The target was a TerB family tellurite resistance protein from a Bacteroidota bacterium, possibly a single domain of it.

Target sequence: MEQKDYILREVEKIGVMLQYLLGKMMPAKSVEEKKDISEEINNELFENIGYDIRSLLKIQKKEFNEIFKYNKGFNLENIELLAELLYKISQKKLNNSKEILQKSLELYEFVNKAGKTFSFDREKQIDKIKNEL

Starting binder sequence: DNMTIDELKAAIRELAETPGQEAELKRLARVLHEKLLASPISSSEFVSGRITINVGLGIKRANQ

Computed backbone of the complex, before any changes:
């Protein structure tokens, strides 16, 4: 009973953090704004999930199941939000943008495989990313 | 810092059992994070270090 309440709170906490970061992904006006946003994203990700962008890039897709089972706040919806965040970060064309874009694709594809569900919007995003790589 | 990856893992696990150590746990978790990124280690050691960082940050498995 209370275990489900704890899981729902963790799912909400991660989802709120990711949506907050997504809301900050507006077009940057200067190099200083791009750097400030990137630093905030890395700090928020590390504090909430134990990864920053650098360590996320080192995770191999075959490790996703193991890594996500140790954080119950990562349901498939939150994993897709993380994929969307990485996509938007890659669009800022900073260092490692292609590697970040590839990781976004791997997470979207993981959601497809693990969820065993279809989403027109997710398929369109996957096709878009594949064309941009 | 002068601690090895194994020493950092052990320190984090020990401190996680002690109340009131959140600031030190976060500090050690960041140190371990940087060492894992800088070190030529196996995929399994990287994942093990990531799990230890989650312990230090208080990120818990809800079903255990």
């Amino acid at each position: 009973m209370e275990q489900k309440d704890y899981i729902l709170r963790e799912v909400e906490k991660i989802g709120v953090m990711l949506q907050y970061l997504l809301g900050k992904m507006m077009p940057a006006k200067s190099v200083e704004e791009k750097k400030d946003i990137s630093e905030e994203i890395n700090n928020e990700l590390f504090e909430n999930i134990g990864y920053d962008i650098r360590s996320l890039l080192k995770i191999q897709k075959k490790e996703f199941n193991e890594i996500f089972k140790y954080n119950k706040g990562f349901n498939l919806e939150n994993i897709e939000l993380l994929a969307e965040l990485l996509y938007k970060i890659s669009q800022k064309k900073l260092n490692n943008s292609k590697e970040i874009l590839q990781k976004s694709l791997e997470l979207y594809e993981f959601v497809n495989k693990a969820g065993k569900t279809f989403s027109f919007d997710r398929e369109k995003q996957i096709d878009k990313i594949k064309n941009e790589l | 810092d002068n601690m090895t990856i194994d020493e950092l893992k052990a320190a984090i696990r020990e401190l996680a059992e002690t109340p009131g150590q959140e600031a030190e746990l976060k500090r050690l978790a960041r140190v371990l994070h940087e060492k894992l990124l800088a070190s030529p280690i196996s995929s399994s050691e990287f994942v093990s270090g990531r799990i230890t960082i989650n312990v230090g940050l208080g990120i818990k498995r809800a079903n255990q």

All structures and binding outcomes described here were computed rather than measured.

The first variant changed the binder's Leu37 to Met and Phe46 to Asp, and predicted affinity fell sharply. Leu37, in helix 2, had rested against target Arg54, Ser55 and Lys58, and Phe46, in helix 3, against the latter two. The variant could not be placed reliably. Trading an aromatic ring for a small charged group may have stripped this patch of its cover, though the effect of Met37 could not be separated.

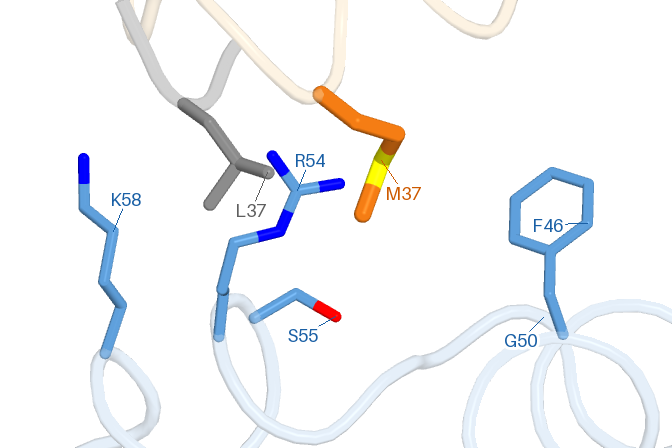
Leu37 to Met, overlaid on the parent pose near target Arg54, Ser55 and Lys58, with the old side chain gray, the new one orange and target residues blue. Each close-up shows one of several predicted models, with close polar atoms joined by dashes; only those that persist from model to model count as bonds in the text.

With Lys26 to Arg and Arg30 to Leu, both in binder helix 2, the design came out far behind in the prediction. Both original residues had formed salt bridges with target Glu47, and Arg30 had also touched target Phe46. No dependable pose emerged. Arginine preserves a positive charge and leucine does not, making position 30 the likelier suspect.

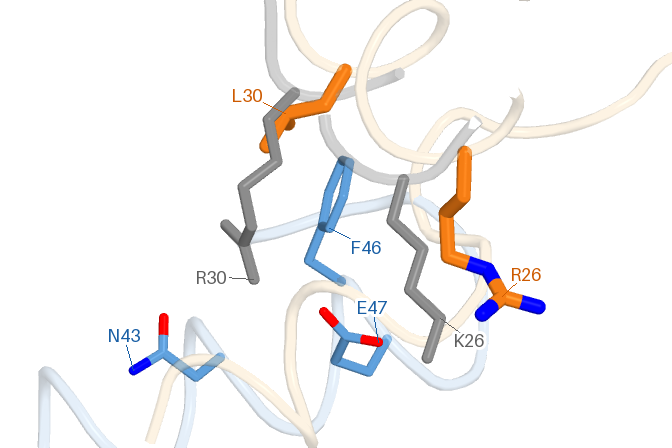
Lys26 to Arg and Arg30 to Leu, overlaid on the parent pose near target Phe46 and Glu47.

Changing binder Ile53 to Lys alone gave a much lower predicted affinity. This helix 3 isoleucine had leaned on target Phe46, and without it the binding position became uncertain. A charged side chain was probably a poor substitute in this hydrophobic contact.

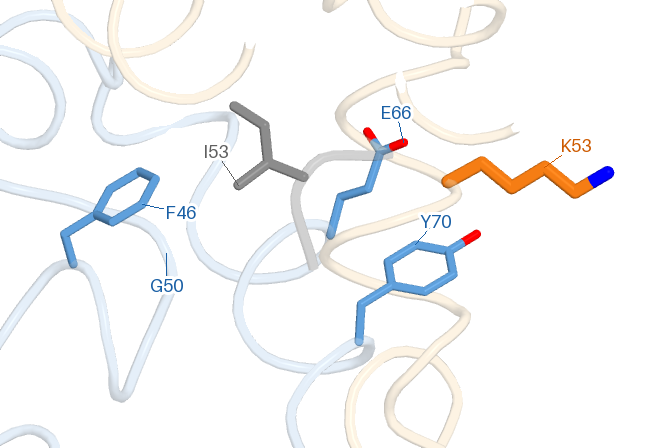
Ile53 to Lys, overlaid on the parent pose near target Phe46 and Gly50.

When binder Phe46 was changed to Trp, predicted affinity rose, and this variant became the parent sequence. The indole met the same target residues, Ser55 and Lys58, perhaps covering them more fully. Binder Arg61 also moved near the like-charged target Lys69, so the contacts did not clearly explain the gain.

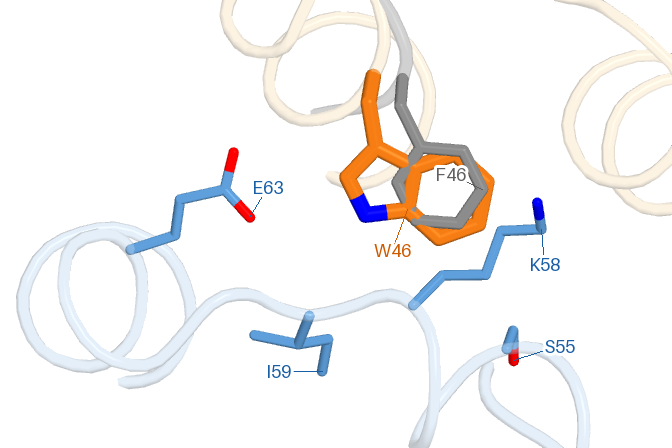
Phe46 to Trp beside target Ser55, Lys58, Ile59 and Glu63.

The next variant combined Leu37 to Asn with Arg61 to Lys, and predicted affinity decreased greatly. Binder Arg61, late in helix 3, had touched target Lys69 and hydrogen-bonded to target Tyr70. No trustworthy complex was obtained. Polar asparagine would offer less nonpolar surface at 37, and lysine fewer hydrogen-bonding options at 61, so either could have contributed.

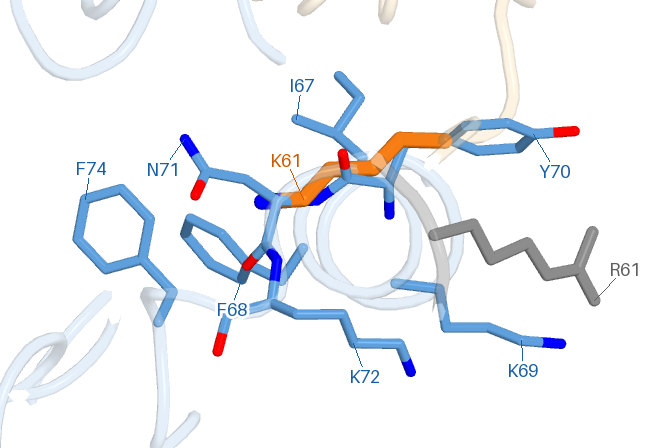
Arg61 to Lys, overlaid on the parent pose near target Lys69 and Tyr70.

Arg50 to Asn and Ile53 to Met, both in binder helix 3, left the design far behind in the prediction. Arg50 had lain against target Tyr51 and hydrogen-bonded to the backbone of target Gly50. The new pose was unreliable. Asparagine may have been too short to reach the tyrosine, or flexible methionine may have fitted target Phe46 less well than isoleucine.

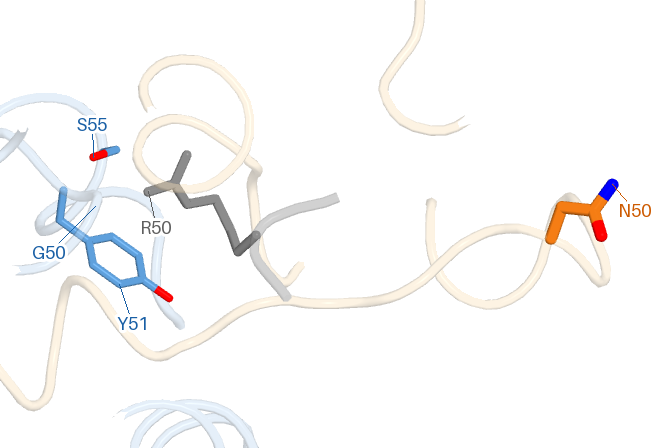
Arg50 to Asn, overlaid on the parent pose near target Gly50, Tyr51 and Ser55.

For Gly58 to Ala with Lys60 to Met, predicted affinity was higher, and both helix 3 replacements entered the parent sequence. Gly58 had only grazed target Tyr6, whereas Ala58 made a backbone hydrogen bond to it and contacted target Glu10 and Lys72. Lys60 had been marginal, and Met60 found no lasting partner. Binder Ala29 also gained contact with target Phe46, although the Arg30 salt bridge disappeared. Alanine may have steadied the helix while filling a small space, but it was not tested alone.

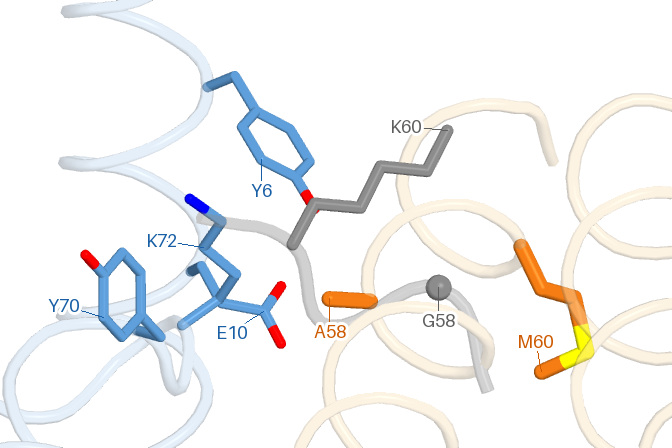
Gly58 to Ala and Lys60 to Met beside target Tyr6, Glu10, Tyr70 and Lys72.

Binder Ala58 to Met followed, and predicted affinity fell. Methionine kept the backbone bond to target Tyr6 and touched Tyr6 and Glu10, but it lost target Lys72, as did binder Asn54 and Val55. The longer side chain seemed to disturb its neighbours, despite new contacts elsewhere.

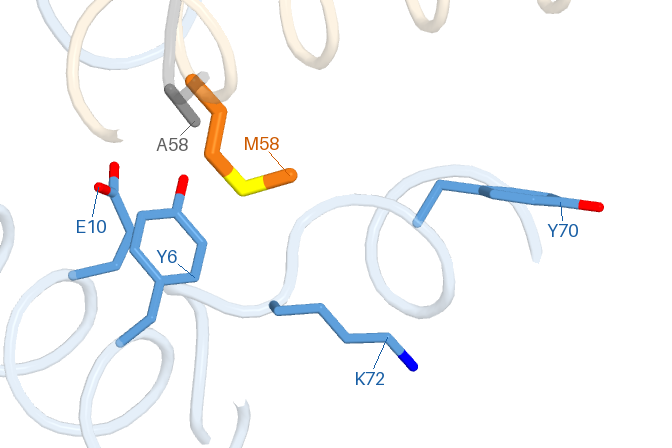
Ala58 to Met beside target Tyr6, Glu10 and Lys72.

A variant carrying His33 to Tyr, Ser43 to Asn and Ala58 to Arg had a far lower predicted affinity. Binder His33, in helix 2, had touched target Phe46 and hydrogen-bonded to target Asp52, while Ser43, in helix 3, had bonded to target Glu63. No convincing pose remained. All three replacements added bulk, so crowding was plausible but could not be located.

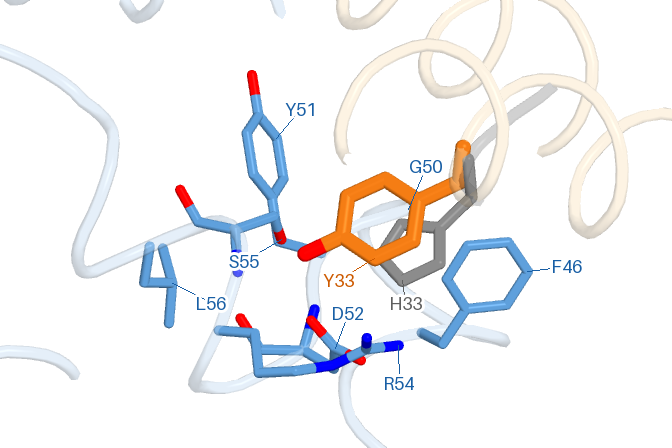
His33 to Tyr, overlaid on the parent pose near target Phe46, Asp52 and Ser55.

Predicted affinity decreased steeply with Arg30 to Tyr, Val47 to Leu and Leu57 to Ile. Tyr30 still met target Phe46. In helix 3, Leu47 kept target Glu66 and Ile67 but lost Glu63, and position 57 stayed at the fringe. Binder Ser43 lost its bond to target Glu63, and Ile53 separated from target Phe46, which may have outweighed the new hydrogen bonds elsewhere.

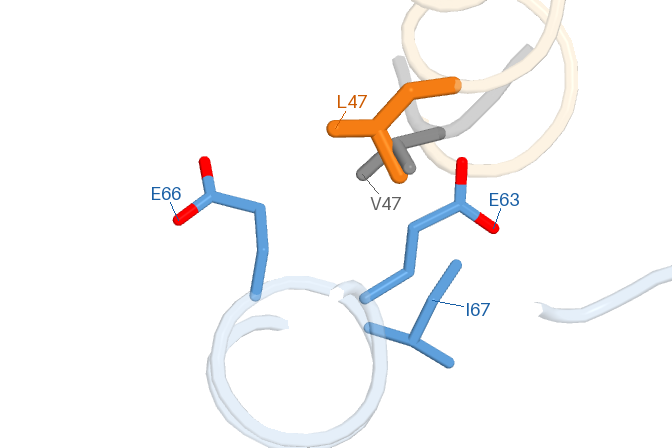
Val47 to Leu beside target Glu63, Glu66 and Ile67.

Together, Leu37 to Val, Val47 to Met and Leu57 to Thr came out far behind in the prediction. Val37 lacked the earlier backbone bond to target Lys58, Met47 kept valine's partners, and Thr57 made no persistent contact. The binder shifted, and its Ala29 and Ile53 left target Phe46, suggesting that hydrophobic packing there had suffered.

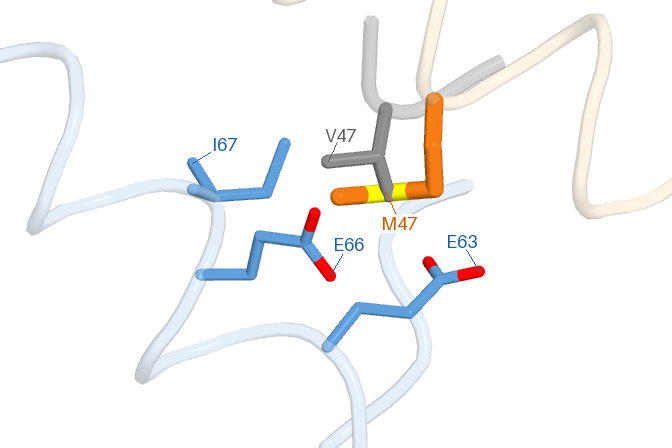
Val47 to Met beside target Glu63, Glu66 and Ile67.

Binder Ala62 to Met, near the end of helix 3, left predicted affinity essentially unchanged and was not kept. Either side chain rested on target Tyr6. The Arg30 salt bridge returned while Ala58 lost target Glu10, possibly an even exchange.

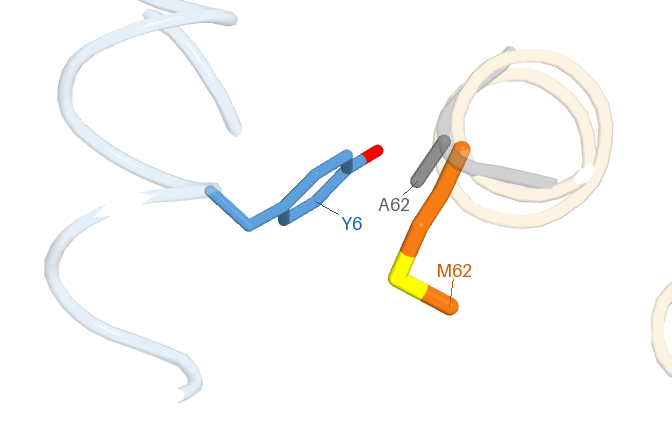
Ala62 to Met beside target Tyr6.

With binder His33 changed to Met, predicted affinity was lower. Methionine touched target Phe46, Tyr51 and Ser55 but could not reproduce the hydrogen bond to target Asp52. Contacts around target Glu63 also rearranged. Histidine probably suited this mixed surface because it offered both a ring and polar nitrogens.

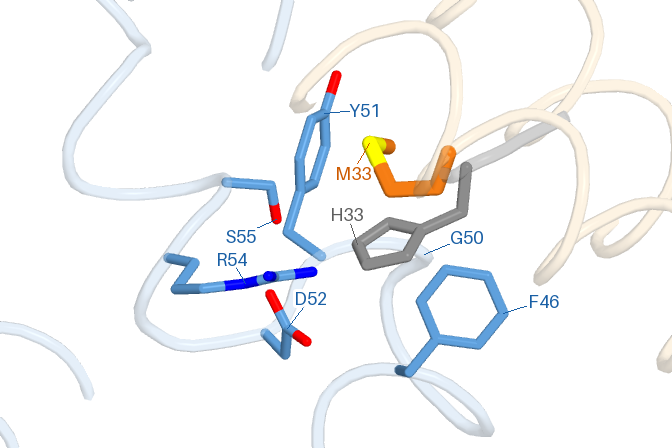
His33 to Met beside target Phe46, Tyr51, Asp52 and Ser55.

Pairing Trp46 to Phe with Leu57 to Arg made predicted affinity fall heavily. Binder Phe46 retained target Ser55 and Lys58, and Arg57 only brushed the stretch from target Phe46 to Gly50. The pose moved, and binder Ile53 lost target Phe46 and Gly50. A charge beside that hydrophobic contact may have been disruptive, though the smaller ring could also have contributed.

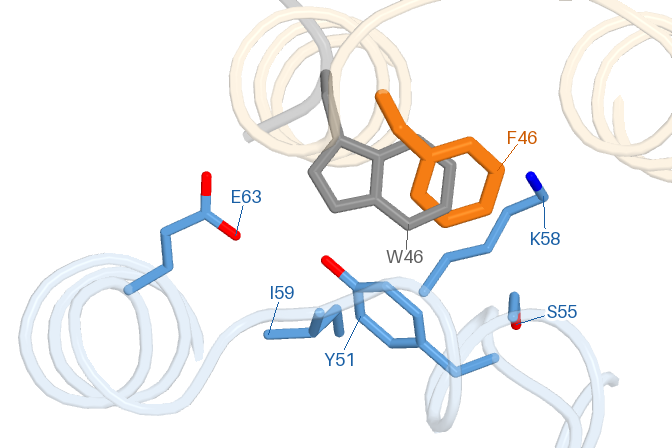
Trp46 to Phe beside target Ser55, Lys58 and Ile59.

Lys26 to His, Asn54 to Leu and Ile59 to Asn resulted in a much lower predicted affinity. His26 gained a hydrogen bond to target Glu47. In helix 3, Leu54 touched target Ile49 and Tyr51 but gave up asparagine's bonds to the backbone of target Ile49 and Lys72, and Asn59 lost a backbone bond to target Tyr6. These polar links may have been holding the helix in place.

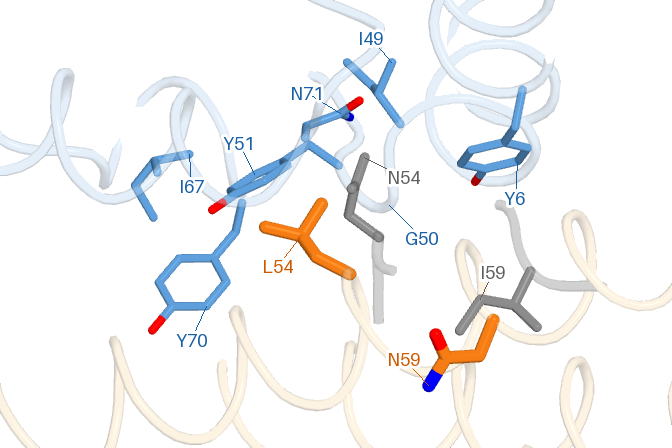
Asn54 to Leu and Ile59 to Asn beside target Tyr6, Ile49, Tyr51 and Asn71.

After Trp46 to Asp and Ala58 to Asp, predicted affinity decreased drastically. The complex could not be modelled with confidence. Binder position 46 again lost its ring, and Asp58 would have faced the like charge of target Glu10, so both were plausible causes.

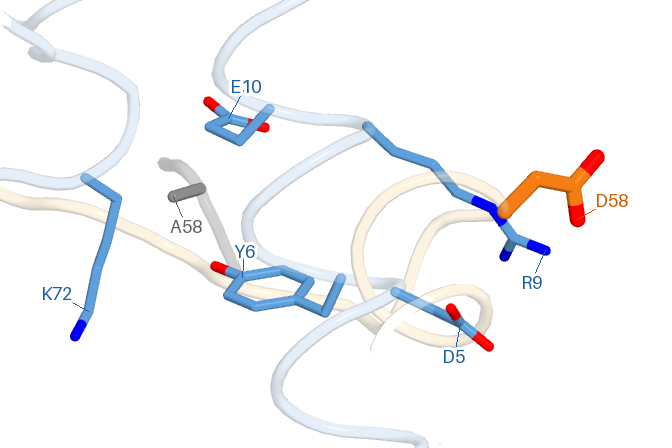
Ala58 to Asp, overlaid on the parent pose near target Tyr6, Glu10 and Lys72.

The variant with Trp46 to Phe, Arg50 to Met and Ala62 to Met came out ahead in the prediction and became the parent sequence. Binder Phe46 added target Ile59 to its partners. Met50 gave up the bond to target Gly50 but lay against target Tyr51 and Ser55, and Met62 stayed on target Tyr6. Binder His33 switched its hydrogen bond from target Asp52 to Ser55, and Arg30 regained its salt bridge. Since neither Phe46 nor Met62 had looked advantageous before, nonpolar packing by Met50 was an attractive explanation, though never isolated.

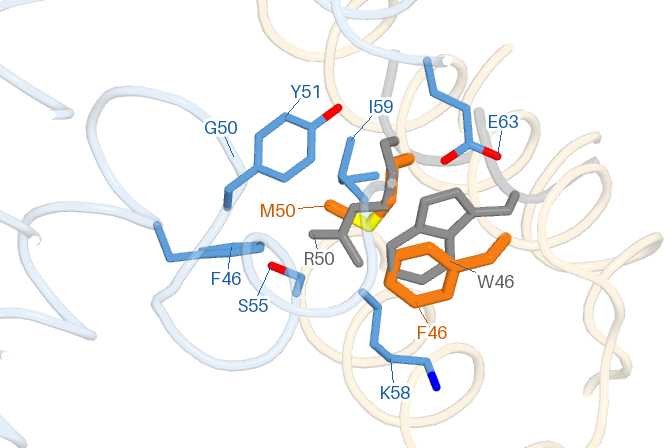
Trp46 to Phe and Arg50 to Met beside target Tyr51, Ser55, Lys58 and Ile59.

This was the best design overall, with a confidently modelled interface and a predicted affinity far higher than at the start. It retained Arg50 to Met, Gly58 to Ala, Lys60 to Met and Ala62 to Met.

Final binder sequence: DNMTIDELKAAIRELAETPGQEAELKRLARVLHEKLLASPISSSEFVSGMITINVGLAIMRMNQ

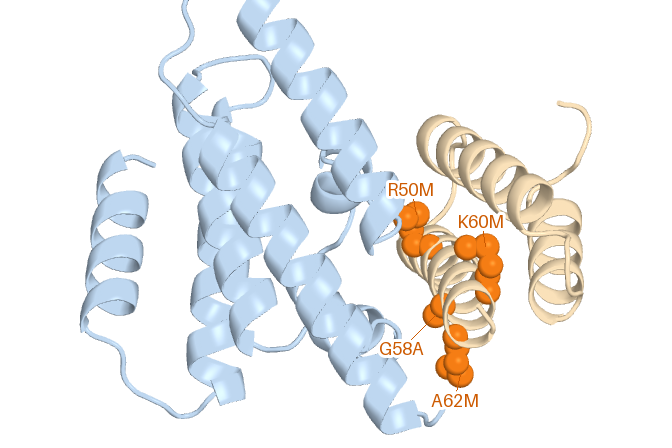
The final complex, with the target pale blue, the binder pale orange and side chains that differ from the start as orange spheres.

The predictions favored a binder that covered target Phe46 with Ile53, His33 and Arg30, the histidine also supplying a hydrogen bond and the arginine able to pair with target Glu47. Around target Ser55 and Lys58, the better designs had leucine at binder position 37 and an aromatic ring at 46, and the best placed methionine at 50 against target Tyr51. They also kept Ser43 and Val47 near target Glu63, polar Asn54 near target Asn71, and a small alanine at 58 beside target Tyr6. The clearest things to avoid were lysine at binder position 53, methionine in place of His33 and extra bulk at 58. Aspartate at 46 and replacements of Leu37 or Leu57 also accompanied large predicted losses, but only in combination with other changes.